Editing a nanobody against a putative pterin-4-alpha-carbinolamine dehydratase

The surface in question on this putative pterin-4-alpha-carbinolamine dehydratase comprises a helical stretch, a short strand and nearby loops. All structures and outcomes here come from computation, and experiments might show otherwise.

Target sequence: MTDLIPLEQAHCLPRKGSDHKLGEARLAELLPQVPGWELAEAGMALTRTFRFADYYHTLAFVNALAWIAHREDHHPDLGVHYDRVVVRYSTHDVGGLSENDFICAAKTARLYDQGITA

Starting nanobody: QVQLQESGGGLVQPGGSLRLSCAASGRTDNILYASWFRQAPGKEREFVAVARTSDGKTFYADSVQGRFTVSRDDAKNTVYLQMNSLKPEDTAVYYCAIILQVSGDTYKAYWGQGTQVTVSA

Folding the sequences together gives this model.
């Protein structure tokens, strides 16, 4: 068993090919480590909705999240609304979920918990 | 919405056994996976074992394979971890977690509060 580090402290790596797709046991191991996130689309995506007081704060979060996505070279799909953002991670090159999805989910949640508006 | 409470921890000598329990309450229909994690002092939380509820298939961390067994009692909404041949390196706080279906194709994880296991002579 490899030592675990906090997911938000890890960094995304290039993930190409189906051998980087997470299997069922690994998904069951990782999902509890990103509380608030859901496995969706029959295990093909990791989603969470983040809520805000208004559109300004919603877009501020989106811009901060874009910075994380840029630094990690791993990008979510976003549904941006007046007072919420639906964040969806998946890894196209593996046809499902990879470690990168969980790493970025953890960083996204950390960003939210730190209070972008604070 | 769902609460998990671990019990059964304690002090045990090397080579001994313990059985941990994790009682689930609240909205517990549609539990898909039940798992155990542990965290030793100064270390990160690590995976121990998981059971899939649909067919009972289990997966274990290499460090506990052959010594630990995860099981469920559906009638009691309780998950167990039978720990045999305990070693000092098994000393940790043990946490249970479940993955629950929250809608048609989505699942969410929930954590318990932990129970201390200490293995020492």
């Amino acid at each position: 068993m490899t030592d675990l580090i906090p997911l938000e402290q890890a960094h995304c790596l290039p993930r190409k090919g189906s051998d980087h797709k997470l299997g069922e046991a690994r998904l069951a191991e990782l999902l509890p480590q990103v509380p608030g996130w859901e496995l969706a689309e029959a295990g093909m995506a990791l989603t969470r909705t983040f809520r805000f007081a208004d559109y300004y704060h919603t877009l501020a979060f989106v811009n901060a999240l874009a910075w994380i996505a840029h630094r990690e070279d791993h990008h979510p799909d976003l549904g941006v609304h007046y007072d919420r953002v639906v964040v969806r991670y998946s890894t196209h090159d593996v046809g499902g979920l990879s470690e990168n999805d969980f790493i970025c989910a953890a960083k996204t949640a950390r960003l939210y918990d730190q209070g972008i508006t604070a | 919405q769902v609460q998990l409470q671990e019990s059964g921890g304690g002090l045990v000598q090397p080579g001994g056994s313990l059985r941990l329990s994790c009682a689930a309450s609240g909205r517990t229909d549609n539990i898909l996976y039940a798992s155990w994690f542990r965290q030793a002092p100064g270390k990160e939380r690590e995976f121990v074992a998981v059971a899939r509820t649909s067919d009972g298939k289990t997966f274990y961390a290499d460090s506990v394979q052959g010594r630990f067994t995860v099981s469920r009692d559906d009638a009691k909404n309780t998950v167990y971890l039978q720990m045999n041949s305990l070693k000092p390196e098994d000393t940790a706080v043990y946490y249970c977690a479940i993955i629950l279906q929250v809608s048609g194709d989505t699942y969410k994880a929930y954590w318990g509060q932990g129970t201390q296991v200490t293995v020492s002579a």

Residues are numbered sequentially along each chain, not by an antibody scheme. Every edit is in the binder, and each design is compared with its parent, the best design so far. The first parent is the starting nanobody, which the model cannot place on the target with confidence.

1. Q: How does the starting nanobody respond to p.Thr106Arg and p.Ala109Ile in CDR3? A: The pair is predicted to be harmful and is dropped. Both side chains grow, and one gains a positive charge. Neither parent nor variant has a dependable placement, so contacts cannot explain the decline.

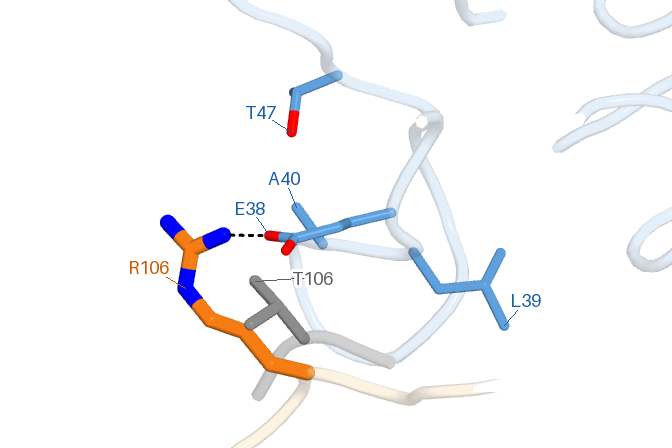
The p.Thr106Arg edit near target Glu38, Leu39, Ala40 and Thr47, with the old side chain gray, the new one orange and target residues blue. Dashes in these pictures mark polar contacts in a single prediction; the discussion ignores those that don't recur across predictions.

2. Q: What follows from p.Val102Ile, p.Asp105Tyr and p.Tyr107Thr, all in CDR3? A: This design is inferior by the score. The loop loses an acid and has an aromatic ring in a different position, but its placement stays uncertain and no single edit can be blamed. The starting nanobody remains the parent.

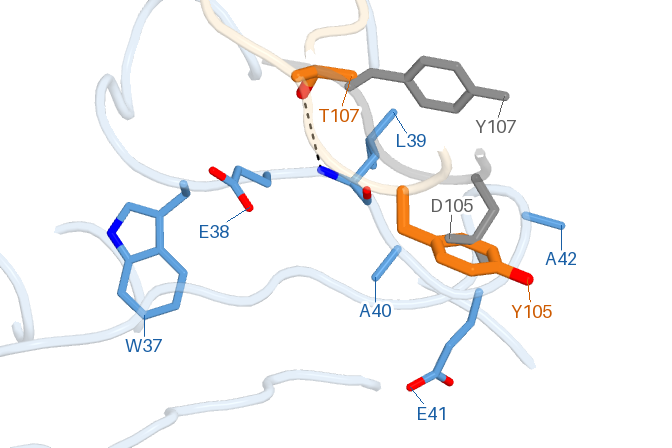
The p.Asp105Tyr and p.Tyr107Thr edits beside target residues Trp37 through Ala42.

3. Q: What does p.Leu32Val do in CDR1? A: The modelled interface improves, and this design becomes the parent. The nanobody now takes a defined position, although its Val32 makes no persistent contact with the target. The shorter, branched side chain may act indirectly, by changing how the binder's loops settle.

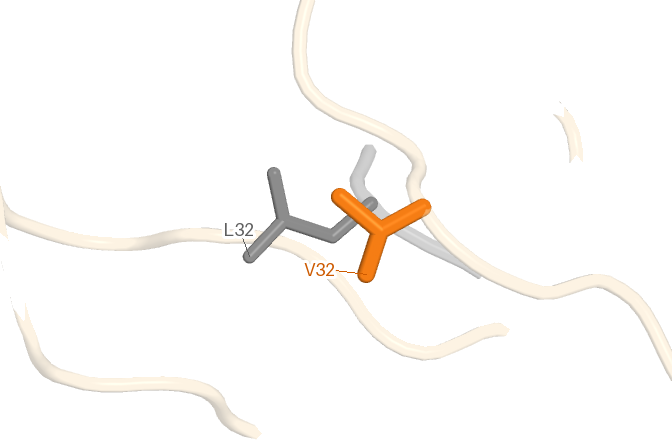
The p.Leu32Val edit, with no target residue near enough to draw.

4. Q: How does p.Ile99Pro in CDR3 fare? A: It is predicted to be very harmful and is discarded. Binder Ile99 lies against Ala28, Leu31 and Pro32, a nonpolar patch on the target helix, whereas the proline variant has no reliable placement. Proline restricts the backbone and removes its hydrogen-bond donor, which may distort the start of CDR3.

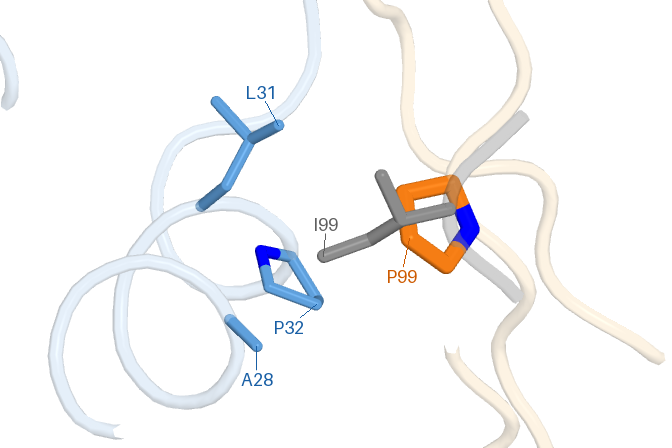
The p.Ile99Pro edit, overlaid on the parent's pose, near target Ala28, Leu31 and Pro32.

5. Q: What happens with p.Lys108Tyr in CDR3? A: The modelled interface deteriorates sharply, so the parent stays. Binder Lys108 rests against target Glu38, and with tyrosine the placement becomes uncertain. A flexible, positive side chain probably suits this acidic neighbour better than a neutral ring does.

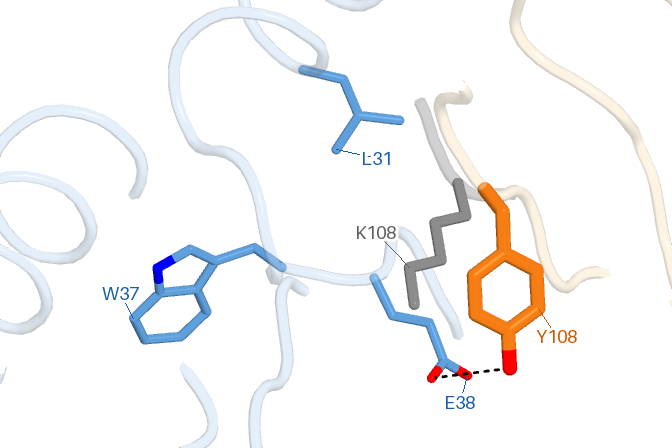
The p.Lys108Tyr edit near target Leu31, Trp37 and Glu38.

6. Q: What is the effect of p.Tyr107Leu with p.Lys108Arg in CDR3? A: The design is superior by the score, and both edits carry forward. Binder Leu107 keeps tyrosine's contact and backbone hydrogen bond with target Leu39, while Arg108 adds a salt bridge to the existing contact with target Glu38. Binder Asp105 trades its backbone-to-backbone bonds with target Glu41 and Ala42 for a different hydrogen bond to the Ala42 backbone. The salt bridge is a plausible source of the gain, but neither edit is tested alone.

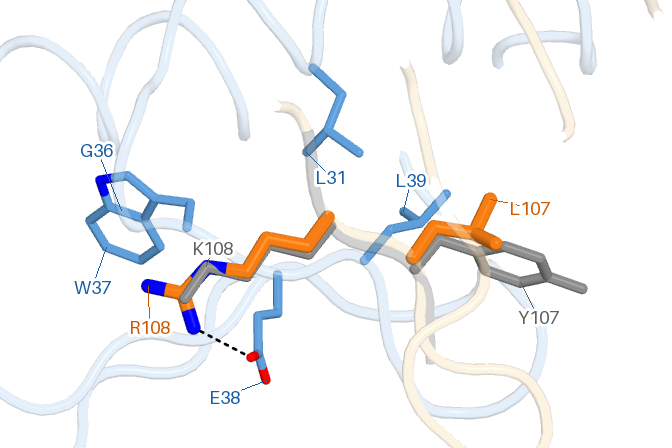
The p.Tyr107Leu and p.Lys108Arg edits near target Leu31, Glu38 and Leu39.

7. Q: Where do p.Asp105Arg and p.Leu107Asp in CDR3 lead? A: They lead to a design far inferior by the score, which is set aside. In the parent, binder Asp105 touches target Glu41 and Ala42 and bonds to the latter's backbone, while Leu107 meets target Leu39. The variant cannot be placed reliably. Reversing one charge could disturb the bond, and putting another beside a leucine could be costly too.

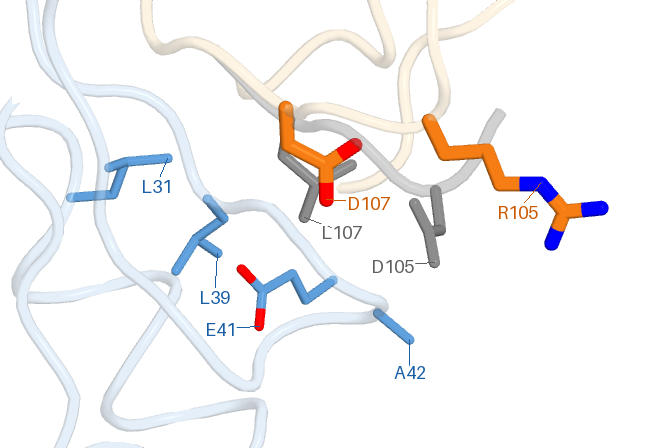
The p.Leu107Asp and p.Asp105Arg edits near target Leu31, Leu39, Glu41 and Ala42.

8. Q: What comes of p.Phe59Val in CDR2 with p.Arg108Asn in CDR3? A: The modelled interface deteriorates greatly, and neither edit is kept. Binder Val59 only grazes target Ala25, which the phenylalanine ring covers. Neutral Asn108 still touches target Glu38 but cannot form the salt bridge. Binder Asp105 regains a backbone-to-backbone bond with target Ala42, apparently too little to offset those losses.

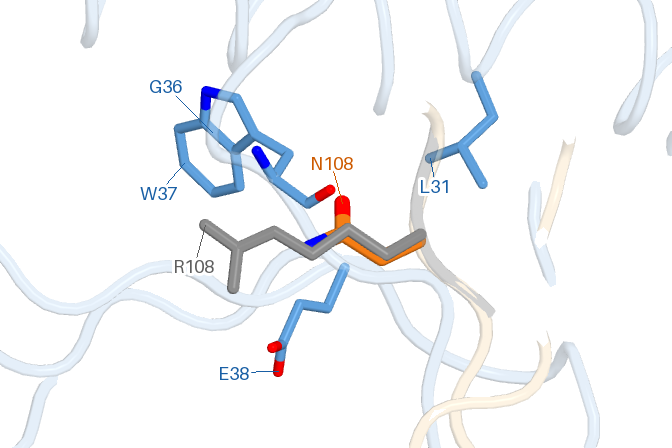
The p.Arg108Asn edit near target Leu31, Gly36, Trp37 and Glu38.

9. Q: How do p.Asp105Leu and p.Ala109Phe change matters in CDR3? A: Together they are predicted to be severely harmful, and the parent stands. The model no longer settles on a placement. Leucine removes the polar side chain beside target Glu41 and Ala42, and phenylalanine may crowd the spot where binder Ala109 meets target Leu31 and Pro32. Either could be responsible.

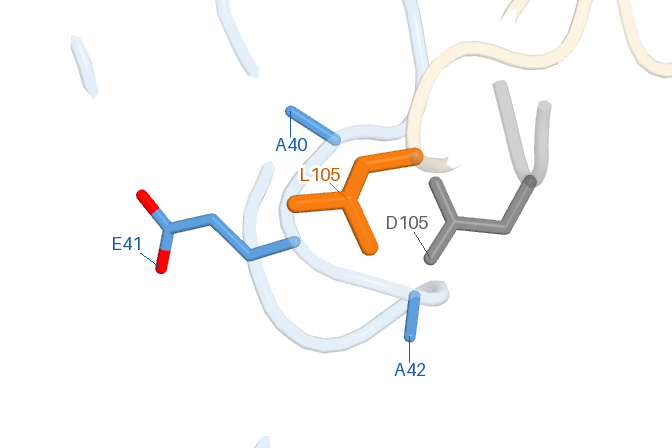
The p.Asp105Leu edit near target Ala40, Glu41 and Ala42.

10. Q: What about p.Thr58Ala in CDR2 with p.Gln101Arg in CDR3? A: The pair is predicted to be helpful and gives the new parent. One edit trims a side chain and the other adds positive charge. Neither position touches the target consistently before or after, so the contacts leave this gain unexplained.

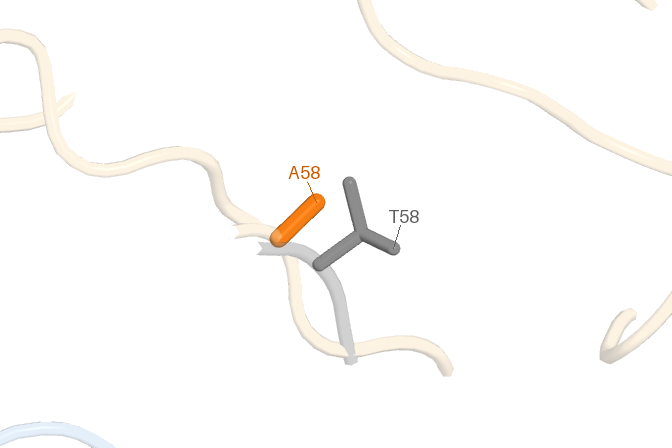
The p.Thr58Ala edit, with no target residue within drawing range.

11. Q: How does the design with p.Ala34Asp in CDR1 and p.Thr53Val in CDR2 compare? A: It is about level with the parent by the score and is not adopted. An acid is added and a hydroxyl becomes a methyl, both at positions without lasting target contact.

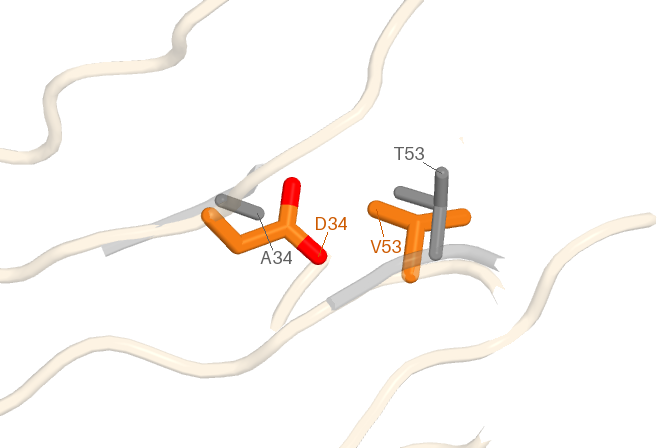
The p.Ala34Asp and p.Thr53Val edits, with no target residue close enough to show.

12. Q: What results from p.Asn30Gly, p.Thr53Val and p.Gly104Ser, one in each CDR? A: The modelled interface holds roughly steady, so the parent is retained. None of the edited residues engages the target directly. Nearby, binder Asp105 gains backbone-to-backbone bonds with target Glu41 and Ala42, and Thr106 comes to rest on target Ala40. These extra contacts bring no net gain here.

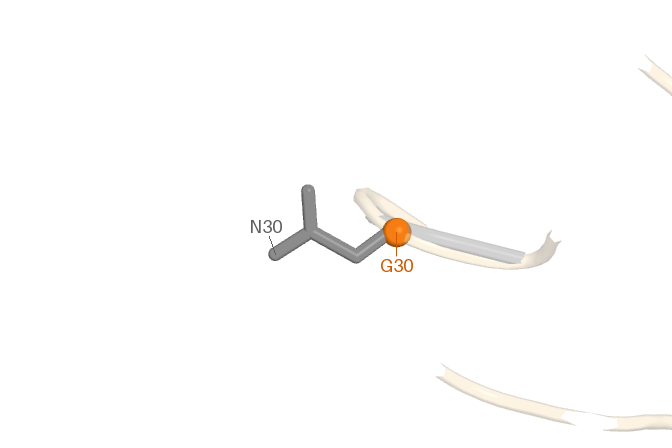
The p.Asn30Gly edit, with no target residue near enough to appear.

13. Q: What does p.Ala34Asp in CDR1 do alone? A: It is predicted to be harmless, with no benefit to carry forward. Neither alanine nor aspartate holds a contact with the target, which probably explains why the charge is tolerated.

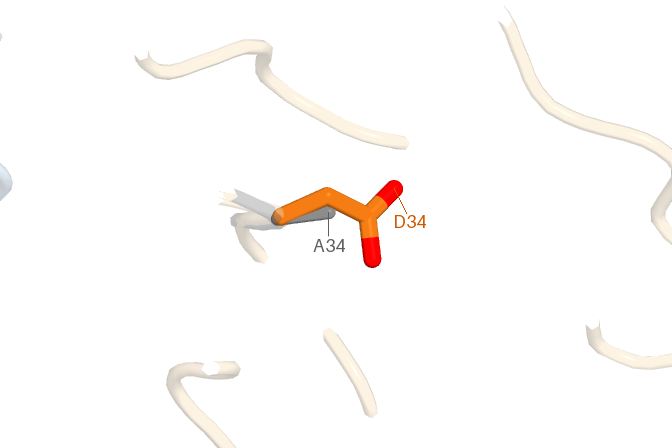
The p.Ala34Asp edit, with no target residue in range.

14. Q: How do p.Phe59His in CDR2 and p.Leu107Ile in CDR3 perform? A: The design is inferior by the score and goes no further. Binder Ile107 keeps the contact and backbone bond with target Leu39 and also reaches target Leu31. The more polar His59, however, loses phenylalanine's contact with target Ala25. That loss is the likelier cause and fits design 8, though both designs carry a second edit.

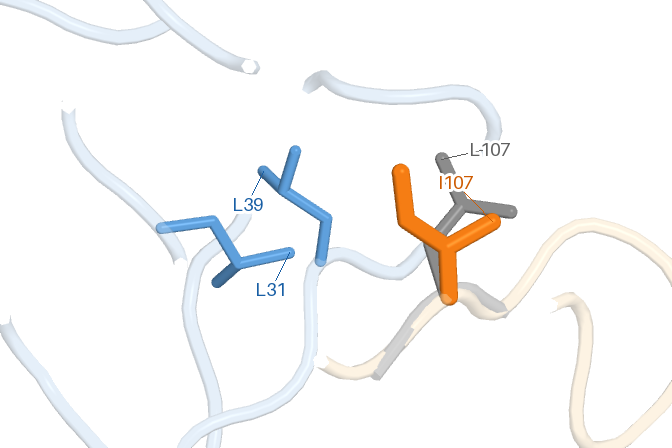
The p.Leu107Ile edit near target Leu31 and Leu39.

15. Q: What happens when p.Tyr33Phe in CDR1 joins p.Ala109Gly in CDR3? A: The modelled interface deteriorates steeply, and both are rejected. Binder Phe33 still lies against target Glu24 and Ala28 but lacks the hydroxyl for tyrosine's hydrogen bond to Glu24. Without alanine's methyl, binder Gly109 only brushes target Leu31 and Pro32. The binder's framework Phe37 also shifts its contact from target Gln33 to Glu29. Either small deletion could underlie the drop.

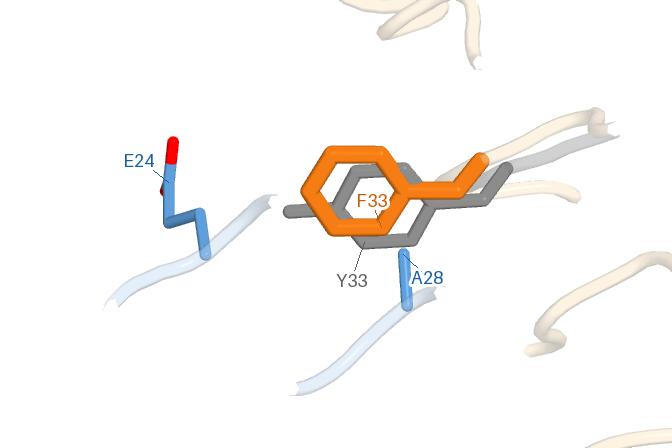
The p.Tyr33Phe edit near target Glu24 and Ala28.

16. Q: What does p.Thr53Val in CDR2 do by itself? A: The score is essentially unchanged, and so is the choice of parent. Valine resembles threonine in shape, and neither maintains a target contact here, so the hydroxyl seems dispensable.

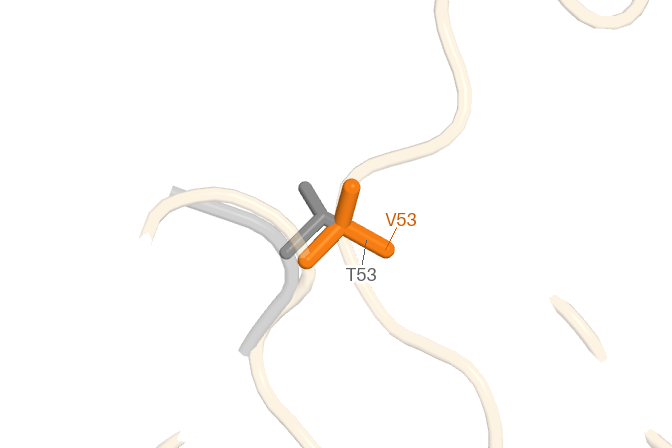
The p.Thr53Val edit, with no target residue close enough to draw.

17. Q: What is the outcome of p.Tyr33Glu in CDR1 with p.Asp105Ser in CDR3? A: The combination is predicted to be highly harmful and is dropped. The variant has no trustworthy placement. Glutamate removes the ring that meets target Glu24 and Ala28, and its charge may repel Glu24. Serine may also fail to reproduce aspartate's hydrogen bond to the target Ala42 backbone.

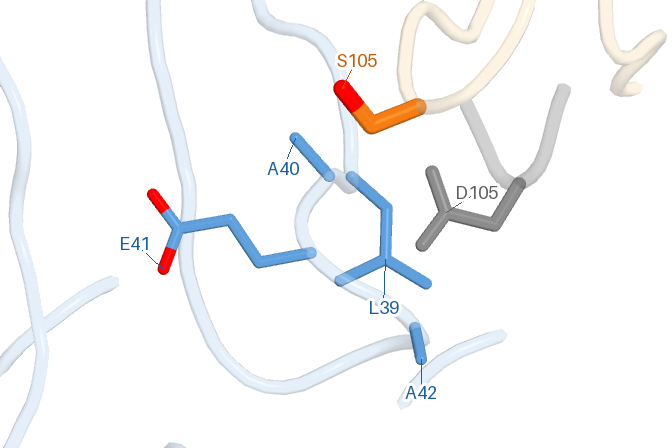
The p.Asp105Ser edit, overlaid on the parent's pose, near target Leu39, Ala40, Glu41 and Ala42.

18. Q: How does p.Val102Ile in CDR3 fare alone? A: It is predicted to be harmless but no better, so the parent stays. The longer side chain turns a glancing contact with target Glu38 into a fuller one. Extra hydrocarbon beside an acidic residue seems to offer little.

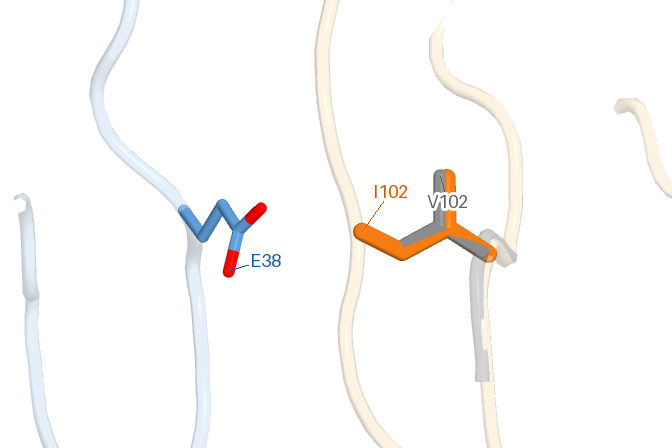
The p.Val102Ile edit beside target Glu38.

19. Q: What follows from p.Thr53Val in CDR2 with p.Ile99Ala and p.Gly104Ser in CDR3? A: The modelled interface improves, and all three edits are kept. Binder Ala99 just skims target Leu31, giving up isoleucine's contacts with target Ala28 and Pro32. Although binder Val53 and Ser104 make no lasting contact themselves, Asp105 gains backbone-to-backbone bonds with target Glu41 and Ala42, and Thr106 meets target Ala40. Design 12 shows the same additions and p.Thr53Val alone does not, suggesting that Ser104 shapes the loop. Since design 12 is only level by the score, the smaller Ala99 may help CDR3 settle, but its effect is not isolated.

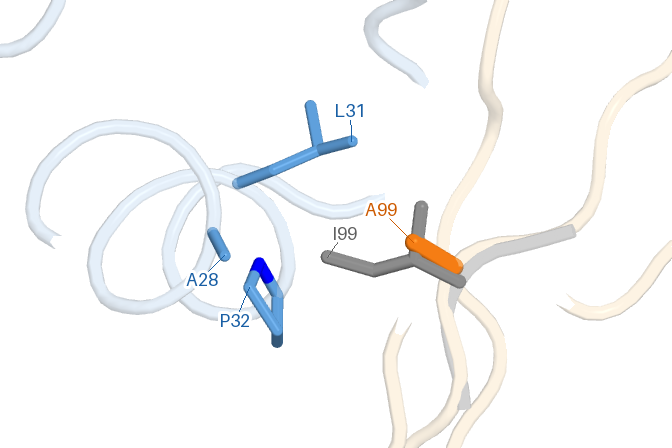
The p.Ile99Ala edit near target Ala28, Leu31 and Pro32.

Design 19 is the best overall and is far superior to the start by the score, with moderate confidence in its predicted interface. It carries p.Leu32Val, p.Thr53Val, p.Thr58Ala, p.Ile99Ala, p.Gln101Arg, p.Gly104Ser, p.Tyr107Leu and p.Lys108Arg.

Final nanobody: QVQLQESGGGLVQPGGSLRLSCAASGRTDNIVYASWFRQAPGKEREFVAVARVSDGKAFYADSVQGRFTVSRDDAKNTVYLQMNSLKPEDTAVYYCAIALRVSSDTLRAYWGQGTQVTVSA

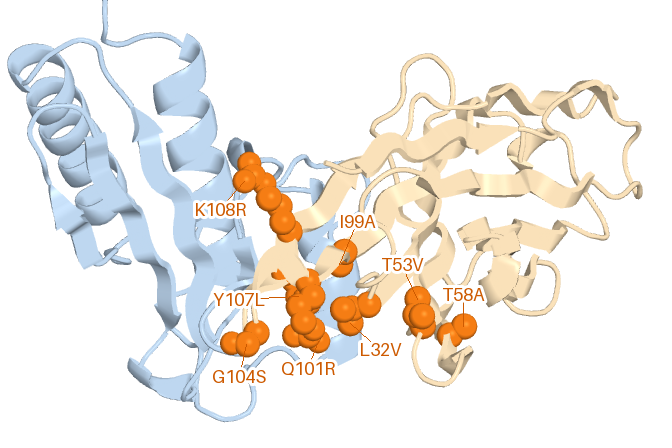
The whole final complex, with the target pale blue, the binder pale orange and side chains that differ from the start as orange spheres.

What the predictions favor along the target strand and following loop is backbone pairing with CDR3, supported by suitable side chains. These are a nonpolar residue such as binder Leu107 against target Leu39, a positive one such as Arg108 against target Glu38, and Asp105 beside target Glu41 and Ala42. Binder Thr106 adds contact with target Glu38 and Ala40.

On the target helix, the predictions favor a ring with a hydrogen-bond donor, binder Tyr33, at target Glu24 and Ala28. They also favor a nonpolar ring, Phe59, at target Ala25, and the small Ala109 against target Leu31 and Pro32. The edits at these positions all come with others, so these preferences are tentative.

Several contacts go untested. Binder Arg52 forms a salt bridge with target Glu24, and binder Phe37, Ala97 and Trp111 gather around target Pro32, with Trp111 bonding to its backbone. Binder Phe47 meets target Glu29, and binder Glu44 meets target Pro6.

The clearest things to avoid are proline at binder position 99 and tyrosine at 108. Combinations that remove the charge at 108, replace Tyr33, Phe59 or Asp105, put an acid at 107 or resize Ala109 also fare poorly. More contact is not always favored: alanine suffices at 99, and Val32 helps in the model without any persistent contact with the target.